User: The target is a Bacillota protein containing a sigma-70 region 4 domain. What site does this minibinder cover?

Target: MVDALASPADTLAEVEDTLFLEEALSVLTPQQQRVIIATVLNGATEYEVAKKLGISQPAVHRIKVRALNRLRKHLVPDGPDQPVGT

Starting binder: LLERILNNAVKKHPLYKDEFRSFFDKMFSLYEKHAPGSPEAKRTLIILILIVILSLEELKSSGKFSPEEILKKFNEIQEDKISIFEEFLASQ

A model of the two together, with the target as the first chain:
Amino acid sequence: MVDALASPADTLAEVEDTLFLEEALSVLTPQQQRVIIATVLNGATEYEVAKKLGISQPAVHRIKVRALNRLRKHLVPDGPDQPVGT
Amino acid sequence: LLERILNNAVKKHPLYKDEFRSFFDKMFSLYEKHAPGSPEAKRTLIILILIVILSLEELKSSGKFSPEEILKKFNEIQEDKISIFEEFLASQ
Repeated sequence: MVDALASPADTLAEVEDTLFLEEALSVLTPQQQRVIIATVLNGATEYEVAKKLGISQPAVHRIKVRALNRLRKHLVPDGPDQPVGT
Repeated sequence: LLERILNNAVKKHPLYKDEFRSFFDKMFSLYEKHAPGSPEAKRTLIILILIVILSLEELKSSGKFSPEEILKKFNEIQEDKISIFEEFLASQ
């Protein structure tokens, strides 16, 4: 299988997409951003990301779950509402 | 950008191809009709799309739901995020 993570094939468009996502995902930590961008935009598996970051696959999965939860909280503005959830 | 995200989502989750296409089309249409070029709307659009993709992955990885239950929950999540985007756009 071809390793598609950070492919140089069309780097200008890929760089522009990455920069946009980094800016759009500023609510996330840098590690969360790297995992989300690698998996969603570049098609990397959790295994490939884990290897690149030097952490376990379950750790990558937990980072994805925490990123998801942070994105959910970002969309619920501070106020008197108390969302029921995880 | 959106086309790359969609293509990867469909490749990873081929059973949900039609649902992803419908969701992306609806969200992009709302963006184009109500807030074309808005940086804030682009950010919100991307965040909502990512939540939907990641929520499907969470449902599948849990191992607790049948494919029919996952599809039902996925459709509910998509409708909820469409409504949130509509409310965001109305507030702009």

Advisor: A mostly helical surface, where the target's hydrophobic F20, V40, L41, L68, L71 and L75 lie near charged D17, E23, K64 and R72. The binder meets it mainly with helices 1 and 3. All structures and binding effects here are a model's estimates, not measurements.

User: Round 1 changes the binder's P to D at position 39 and R to K at position 43. Does that sacrifice binding strength?

Advisor: No, predicted strength improves, making this the current lead. In helix 3, K43 keeps arginine's contact with target A24 and adds packing on F20 and E23, plus a salt bridge to E23. D39 only grazes target F20. Neither change can be credited alone.

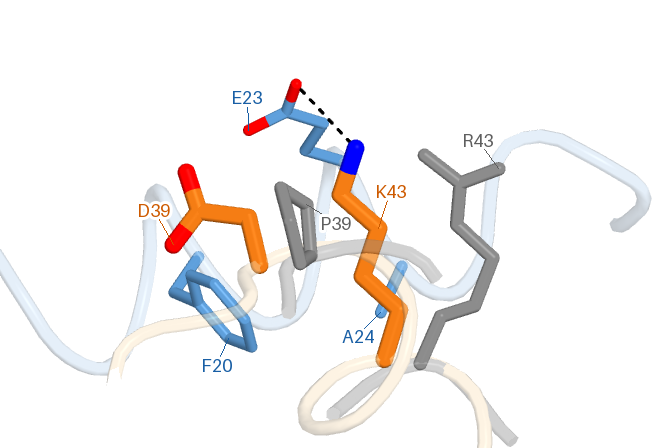
R to K at position 43 and P to D at position 39 by target F20, E23 and A24, with old side chains gray, new ones orange and target residues blue. The close-ups each come from a single predicted structure, whose polar contacts are dashed; the discussion ignores those that don't recur across predictions.

User: Do L to F at position 1, R to F at position 4, K to Q at position 43 and D to L at position 80 leave affinity intact?

Advisor: No, predicted affinity drops sharply, with no reliable binding arrangement. Removing the binder's R4 and K43 forfeits salt bridges to target D17 and E23, a plausible cause.

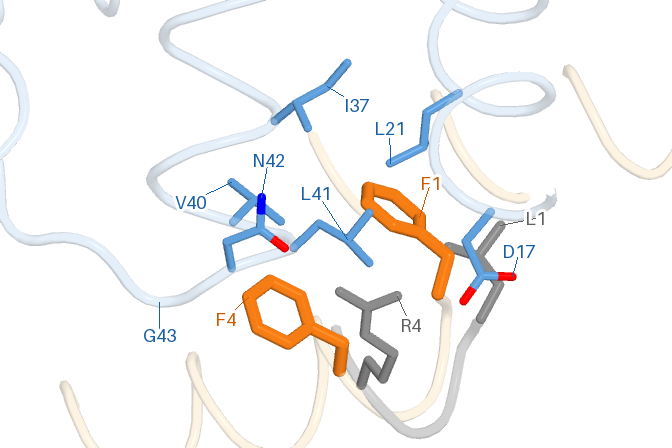
L to F at position 1 and R to F at position 4, overlaid on the earlier pose near target D17, L41 and N42.

User: Is I to V at position 47 an improvement over the current lead?

Advisor: No, it is predicted to be on par. Valine still reaches target L71 and L75 from helix 3, so isoleucine's extra carbon seems dispensable.

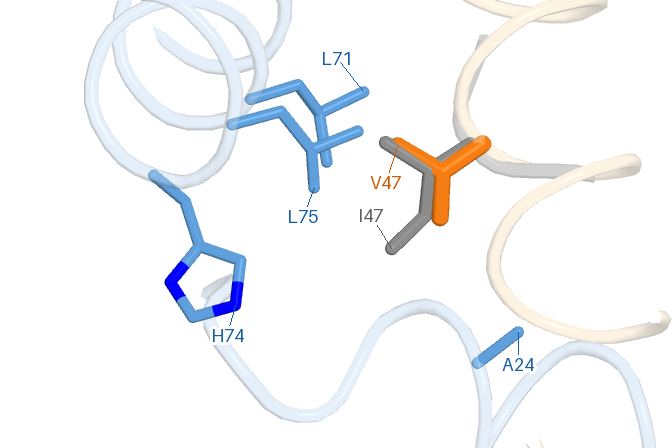
I to V at position 47 near target A24, L71 and L75.

User: Is I to V at position 84 worse at binding?

Advisor: No, it is computed to be equivalent. This helix 4 residue goes from brushing target V76 to resting against it, apparently a peripheral contact. The lead stays.

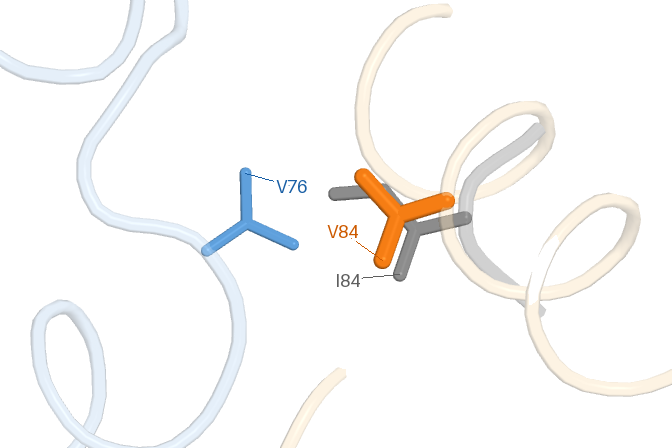
I to V at position 84 beside target V76.

User: Do L to F at position 1 and L to P at position 48 sacrifice strength?

Advisor: Yes, predicted strength falls. F1 keeps target D17, F20 and L21 but loses L41, and the binder's R4 loses its salt bridge to target D17. P48 still touches target L75, though proline may strain helix 3.

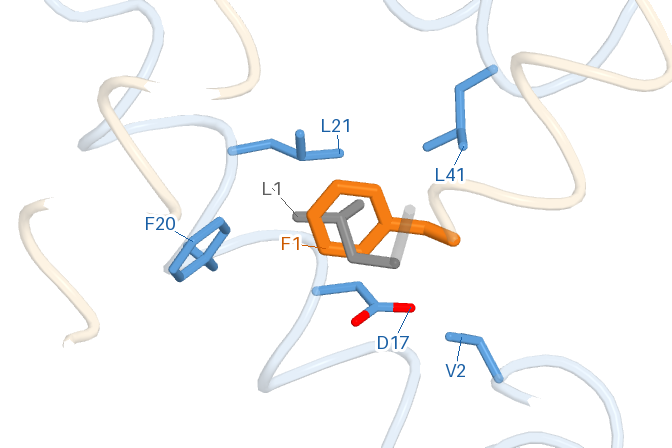
L to F at position 1 among target D17, F20, L21 and L41.

User: Is affinity intact with K to R at position 42 and L to Q at position 54?

Advisor: No, the modelled affinity drops. Either residue at 42 lies against target F20. Glutamine at 54 keeps target L68 and hydrogen-bonds to K64, but loses I36. A polar group probably suits that hydrophobic patch poorly.

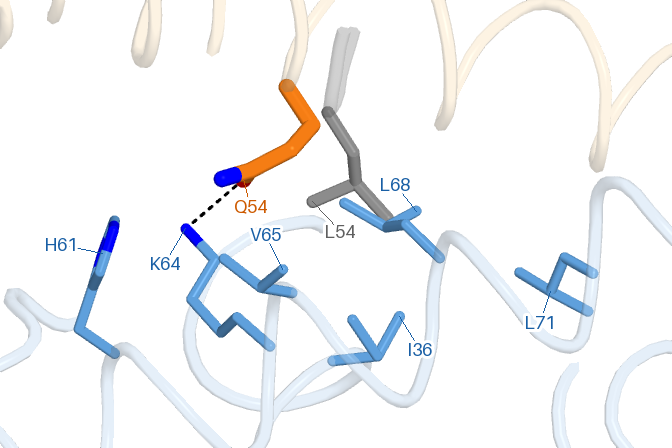
L to Q at position 54 near target I36, K64 and L68.

User: Do I to L at position 5, K to M at position 12, I to Y at position 51 and E to F at position 76 improve on the lead?

Advisor: No, they are a large predicted step backward, with no dependable placement. Methionine cannot make the hydrogen bonds from binder K12 to the backbone of target T39 and A44, and tyrosine brings a hydroxyl toward target L68 and L71. The culprit is unclear.

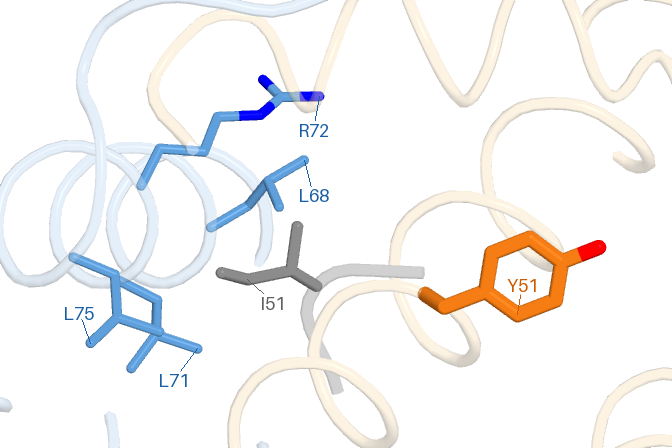
I to Y at position 51, overlaid on the earlier pose near target L68, L71, R72 and L75.

User: Is N to Q at position 8 worse?

Advisor: No, the prediction is equivalent, and the lead stands. Asparagine in helix 1 hydrogen-bonds to the backbone of target V40 and L41. The longer glutamine simply rests on V40 and G43, so those bonds appear replaceable.

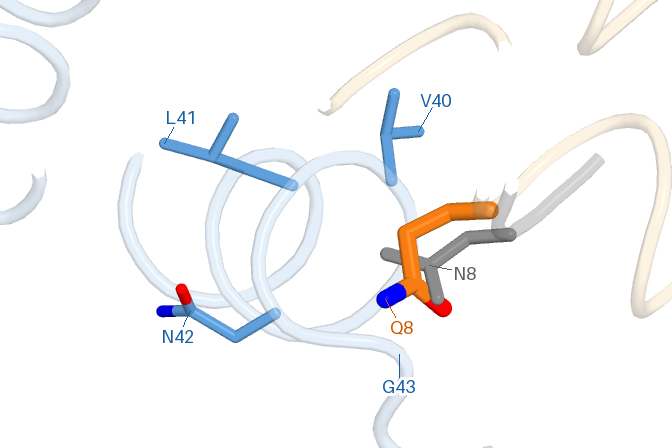
N to Q at position 8 beside target V40, L41 and G43.

User: Do F to Y at position 28, S to E at position 55, E to D at position 57 and D to E at position 80 cost strength?

Advisor: Yes, they are predicted to. E55 gains a salt bridge to target R72, but the binder's E58 loses its own, along with its contact with target L68. The two glutamates may compete for one arginine. D57 keeps the bridge to target K64, while Y28 and E80 make no lasting contact.

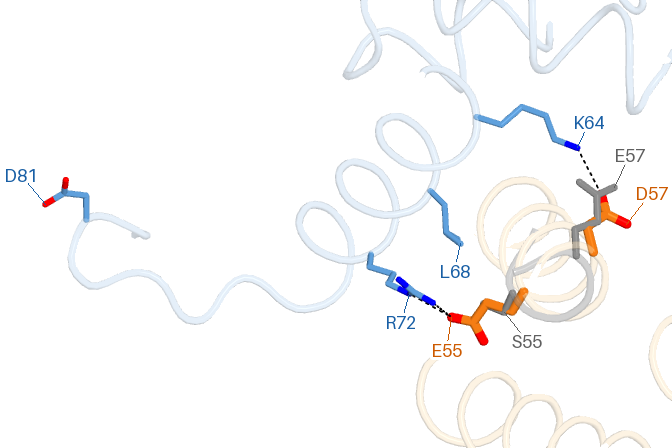
S to E at position 55 and E to D at position 57 near target K64, L68 and R72.

User: Does L to M at position 1 leave affinity intact?

Advisor: Predicted affinity actually increases, giving a new lead. The terminal methionine keeps target D17, F20 and L41 while releasing L21. The binder's I5 now reaches target L41, I46 reaches F20, and S61 hydrogen-bonds to H61. A flexible, unbranched side chain may let the interface settle better.

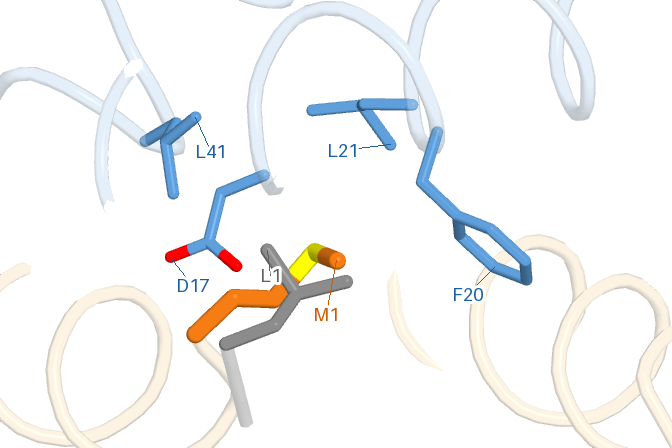
L to M at position 1 among target D17, F20, L21 and L41.

User: Are K to F at position 12, K to R at position 42, L to V at position 50 and I to V at position 84 an improvement?

Advisor: Yes, a predicted improvement, and all four join the lead. F12 trades backbone hydrogen bonds for packing on target G43 and T45, while binder K11 gains a bond to that glycine's backbone. V50 touches target L71 instead of L25, I36 and V40. R42 stays on target F20, and binder V84 has no persistent contact. No one change explains the gain.

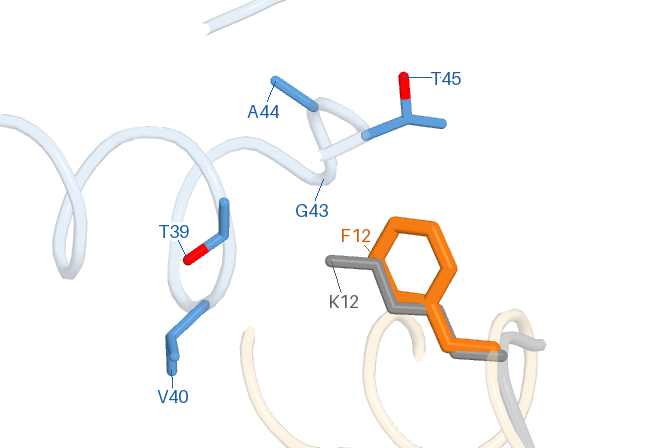
K to F at position 12 near target T39, G43, A44 and T45.

User: Is V to P at position 50 worse?

Advisor: Yes, it is computed to be worse. Proline scarcely reaches target L71, and the binder's R4 loses its bridge to target D17. Lacking a backbone NH, proline probably distorts helix 3.

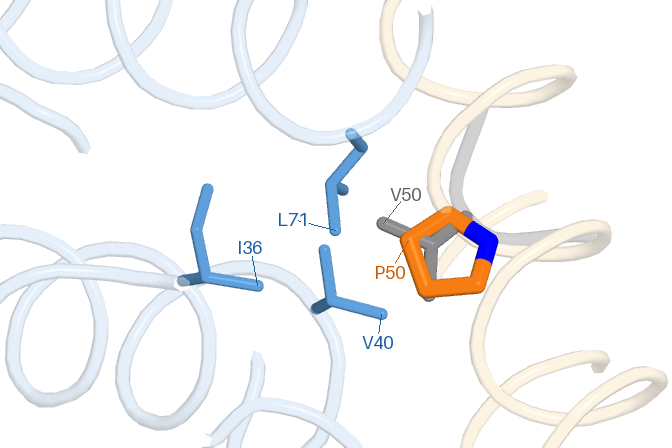
V to P at position 50 near target I36, V40 and L71.

User: Does I to F at position 51 sacrifice strength?

Advisor: No, predicted strength is preserved, and the lead is unchanged. The ring keeps target L68, L71 and R72 and adds L75. However, binder I47 loses target L71 and S55 loses its hydrogen bond to target R72, perhaps cancelling any benefit.

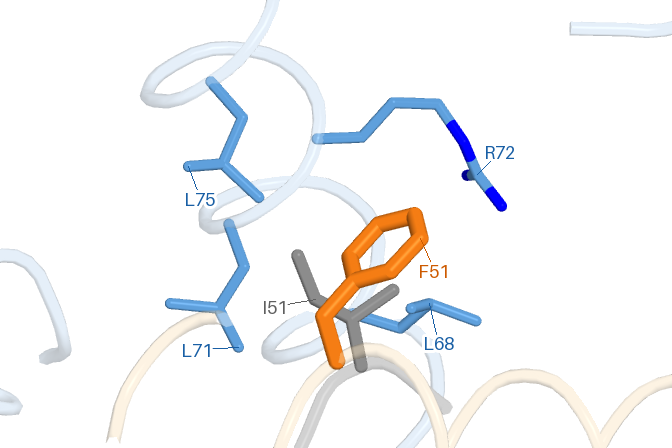
I to F at position 51 among target L68, L71, R72 and L75.

User: Is affinity intact after I to V at position 47 and S to D at position 55?

Advisor: Yes, in the model, though the lead stays. D55 turns a hydrogen bond with target R72 into a salt bridge, while V47 keeps target A24 but loses L71 and L75. Better charge pairing may offset thinner packing.

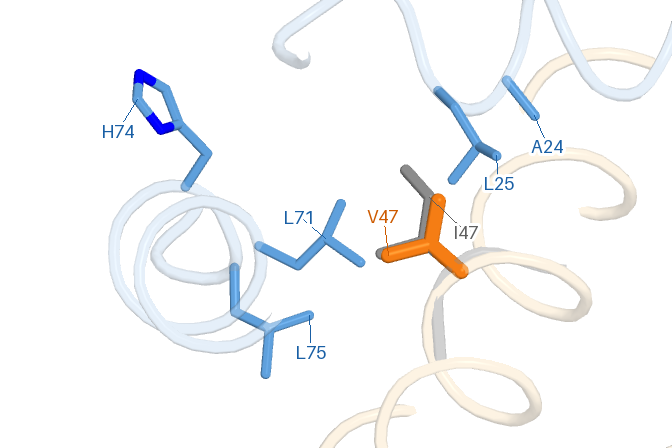
I to V at position 47 near target A24, L71 and L75.

User: Do F to K at position 12, L to G at position 48, S to A at position 61 and F to Y at position 65 improve things?

Advisor: No, they are predicted to be on par and are not kept. K12 regains its bonds to the backbone of target T39 and A44. G48 and A61 barely reach target L75 and H61, and position 65 remains out of contact. These positions seem forgiving, unless the effects cancel.

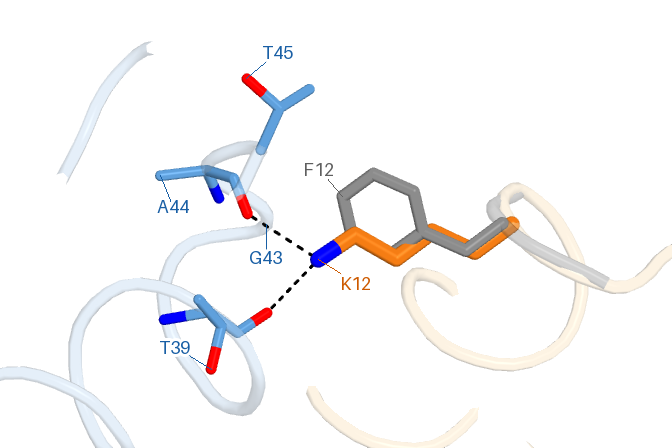
F to K at position 12 near target T39, G43, A44 and T45.

User: Is the variant with I to M at position 5, N to Y at position 8, K to S at position 11 and V to W at position 50 worse?

Advisor: Yes, far worse by prediction, with no convincing bound structure. Tryptophan may be too large where valine meets target L71, but three helix 1 contacts along target V40 to G43 change too.

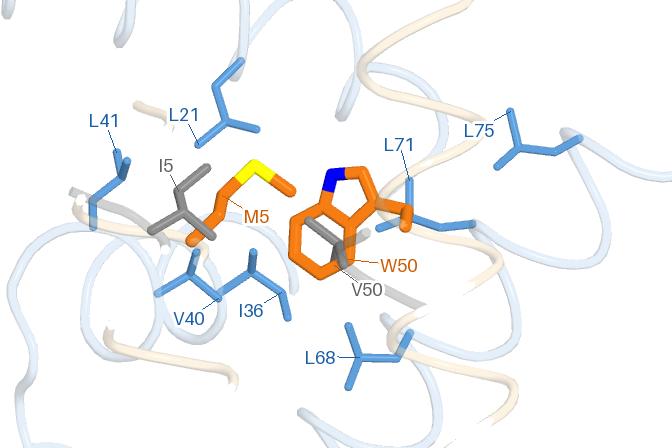
V to W at position 50 and I to M at position 5 near target V40, L41 and L71.

User: Do M to E at position 1, R to K at position 4, L to M at position 54 and E to Y at position 58 sacrifice strength?

Advisor: Yes, the predicted loss is large. E1 gives up packing and puts negative charge beside target D17, while K4 lacks arginine's bridge to it. Y58 leaves target L68 and R72 for the target's V84. M54 retains target I36 and L68, so the charge changes look likelier causes.

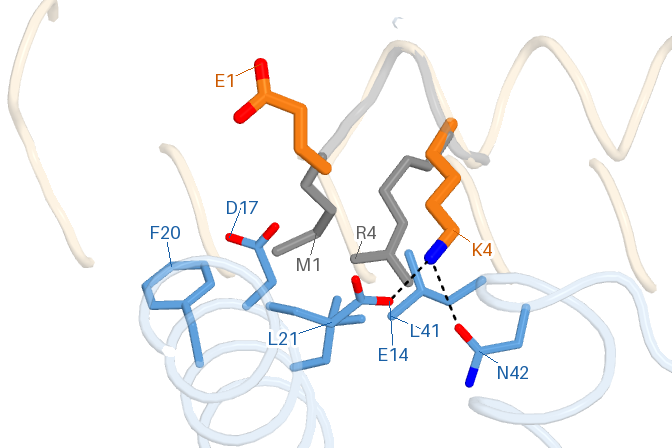
R to K at position 4 and M to E at position 1 near target D17, F20, L41 and N42.

User: Does affinity survive M to F at position 1, I to T at position 5, L to M at position 54 and E to V at position 57?

Advisor: No, computed affinity falls steeply and the binder shifts. F1 touches only target L21, T5 hardly meets target L41, and V57 cannot form a salt bridge with target K64. M54 gains contacts, but the binder's R4 and N8 lose hydrogen bonds, suggesting that helix 1 loosens.

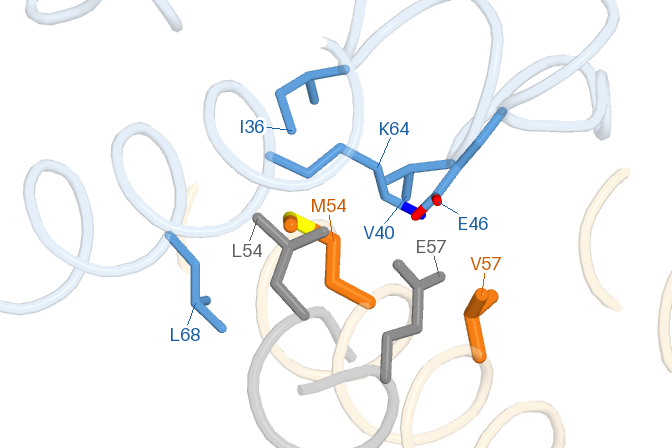
L to M at position 54 and E to V at position 57 near target I36, E46, K64 and L68.

User: Is K to R at position 43 an improvement?

Advisor: No, it is predicted to be on par, so lysine stays. Both cover target F20, E23 and A24 and form the E23 salt bridge. The round 1 gain may therefore owe something to the change at position 39.

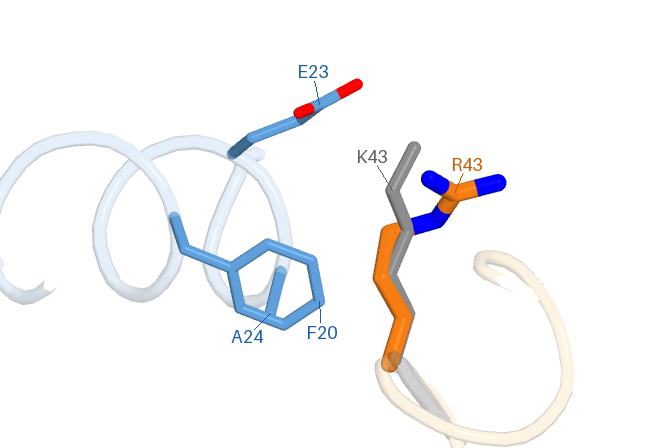
K to R at position 43 beside target F20, E23 and A24.

User: Which design comes out best?

Advisor: The round 11 lead, predicted to bind far better than the start, with a confidently modelled interface. It accumulates M1, F12, D39, R42, K43, V50 and V84.

Its sequence: MLERILNNAVKFHPLYKDEFRSFFDKMFSLYEKHAPGSDEARKTLIILIVIVILSLEELKSSGKFSPEEILKKFNEIQEDKISVFEEFLASQ

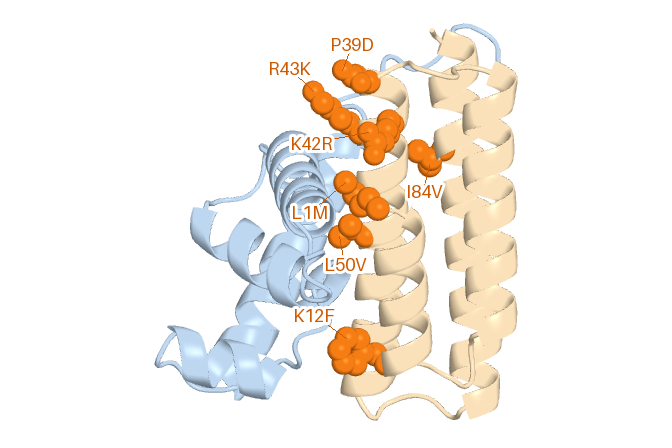
The whole final complex, with the target pale blue, the binder pale orange and side chains that differ from the start as orange spheres.

User: What does this target want from a binder?

Advisor: The predictions favor hydrophobic side chains along helix 3: isoleucine or valine at 47, valine at 50, isoleucine or phenylalanine at 51 and leucine at 54, together covering target A24, I36, L68 and L71. At the binder's N-terminal end, they favor methionine at 1 and isoleucine at 5 against target F20, V40 and L41, with asparagine or glutamine at 8.

Around that core, they favor complementary charges: arginine at 4 for target D17, lysine or arginine at 43 for E23, and glutamates at 57 and 58 for K64 and R72.

They disfavor proline in the middle of helix 3. On weaker evidence, from combined changes, they also disfavor phenylalanine or glutamate at 1, tryptophan at 50, glutamine at 54 and the removal of those salt bridges.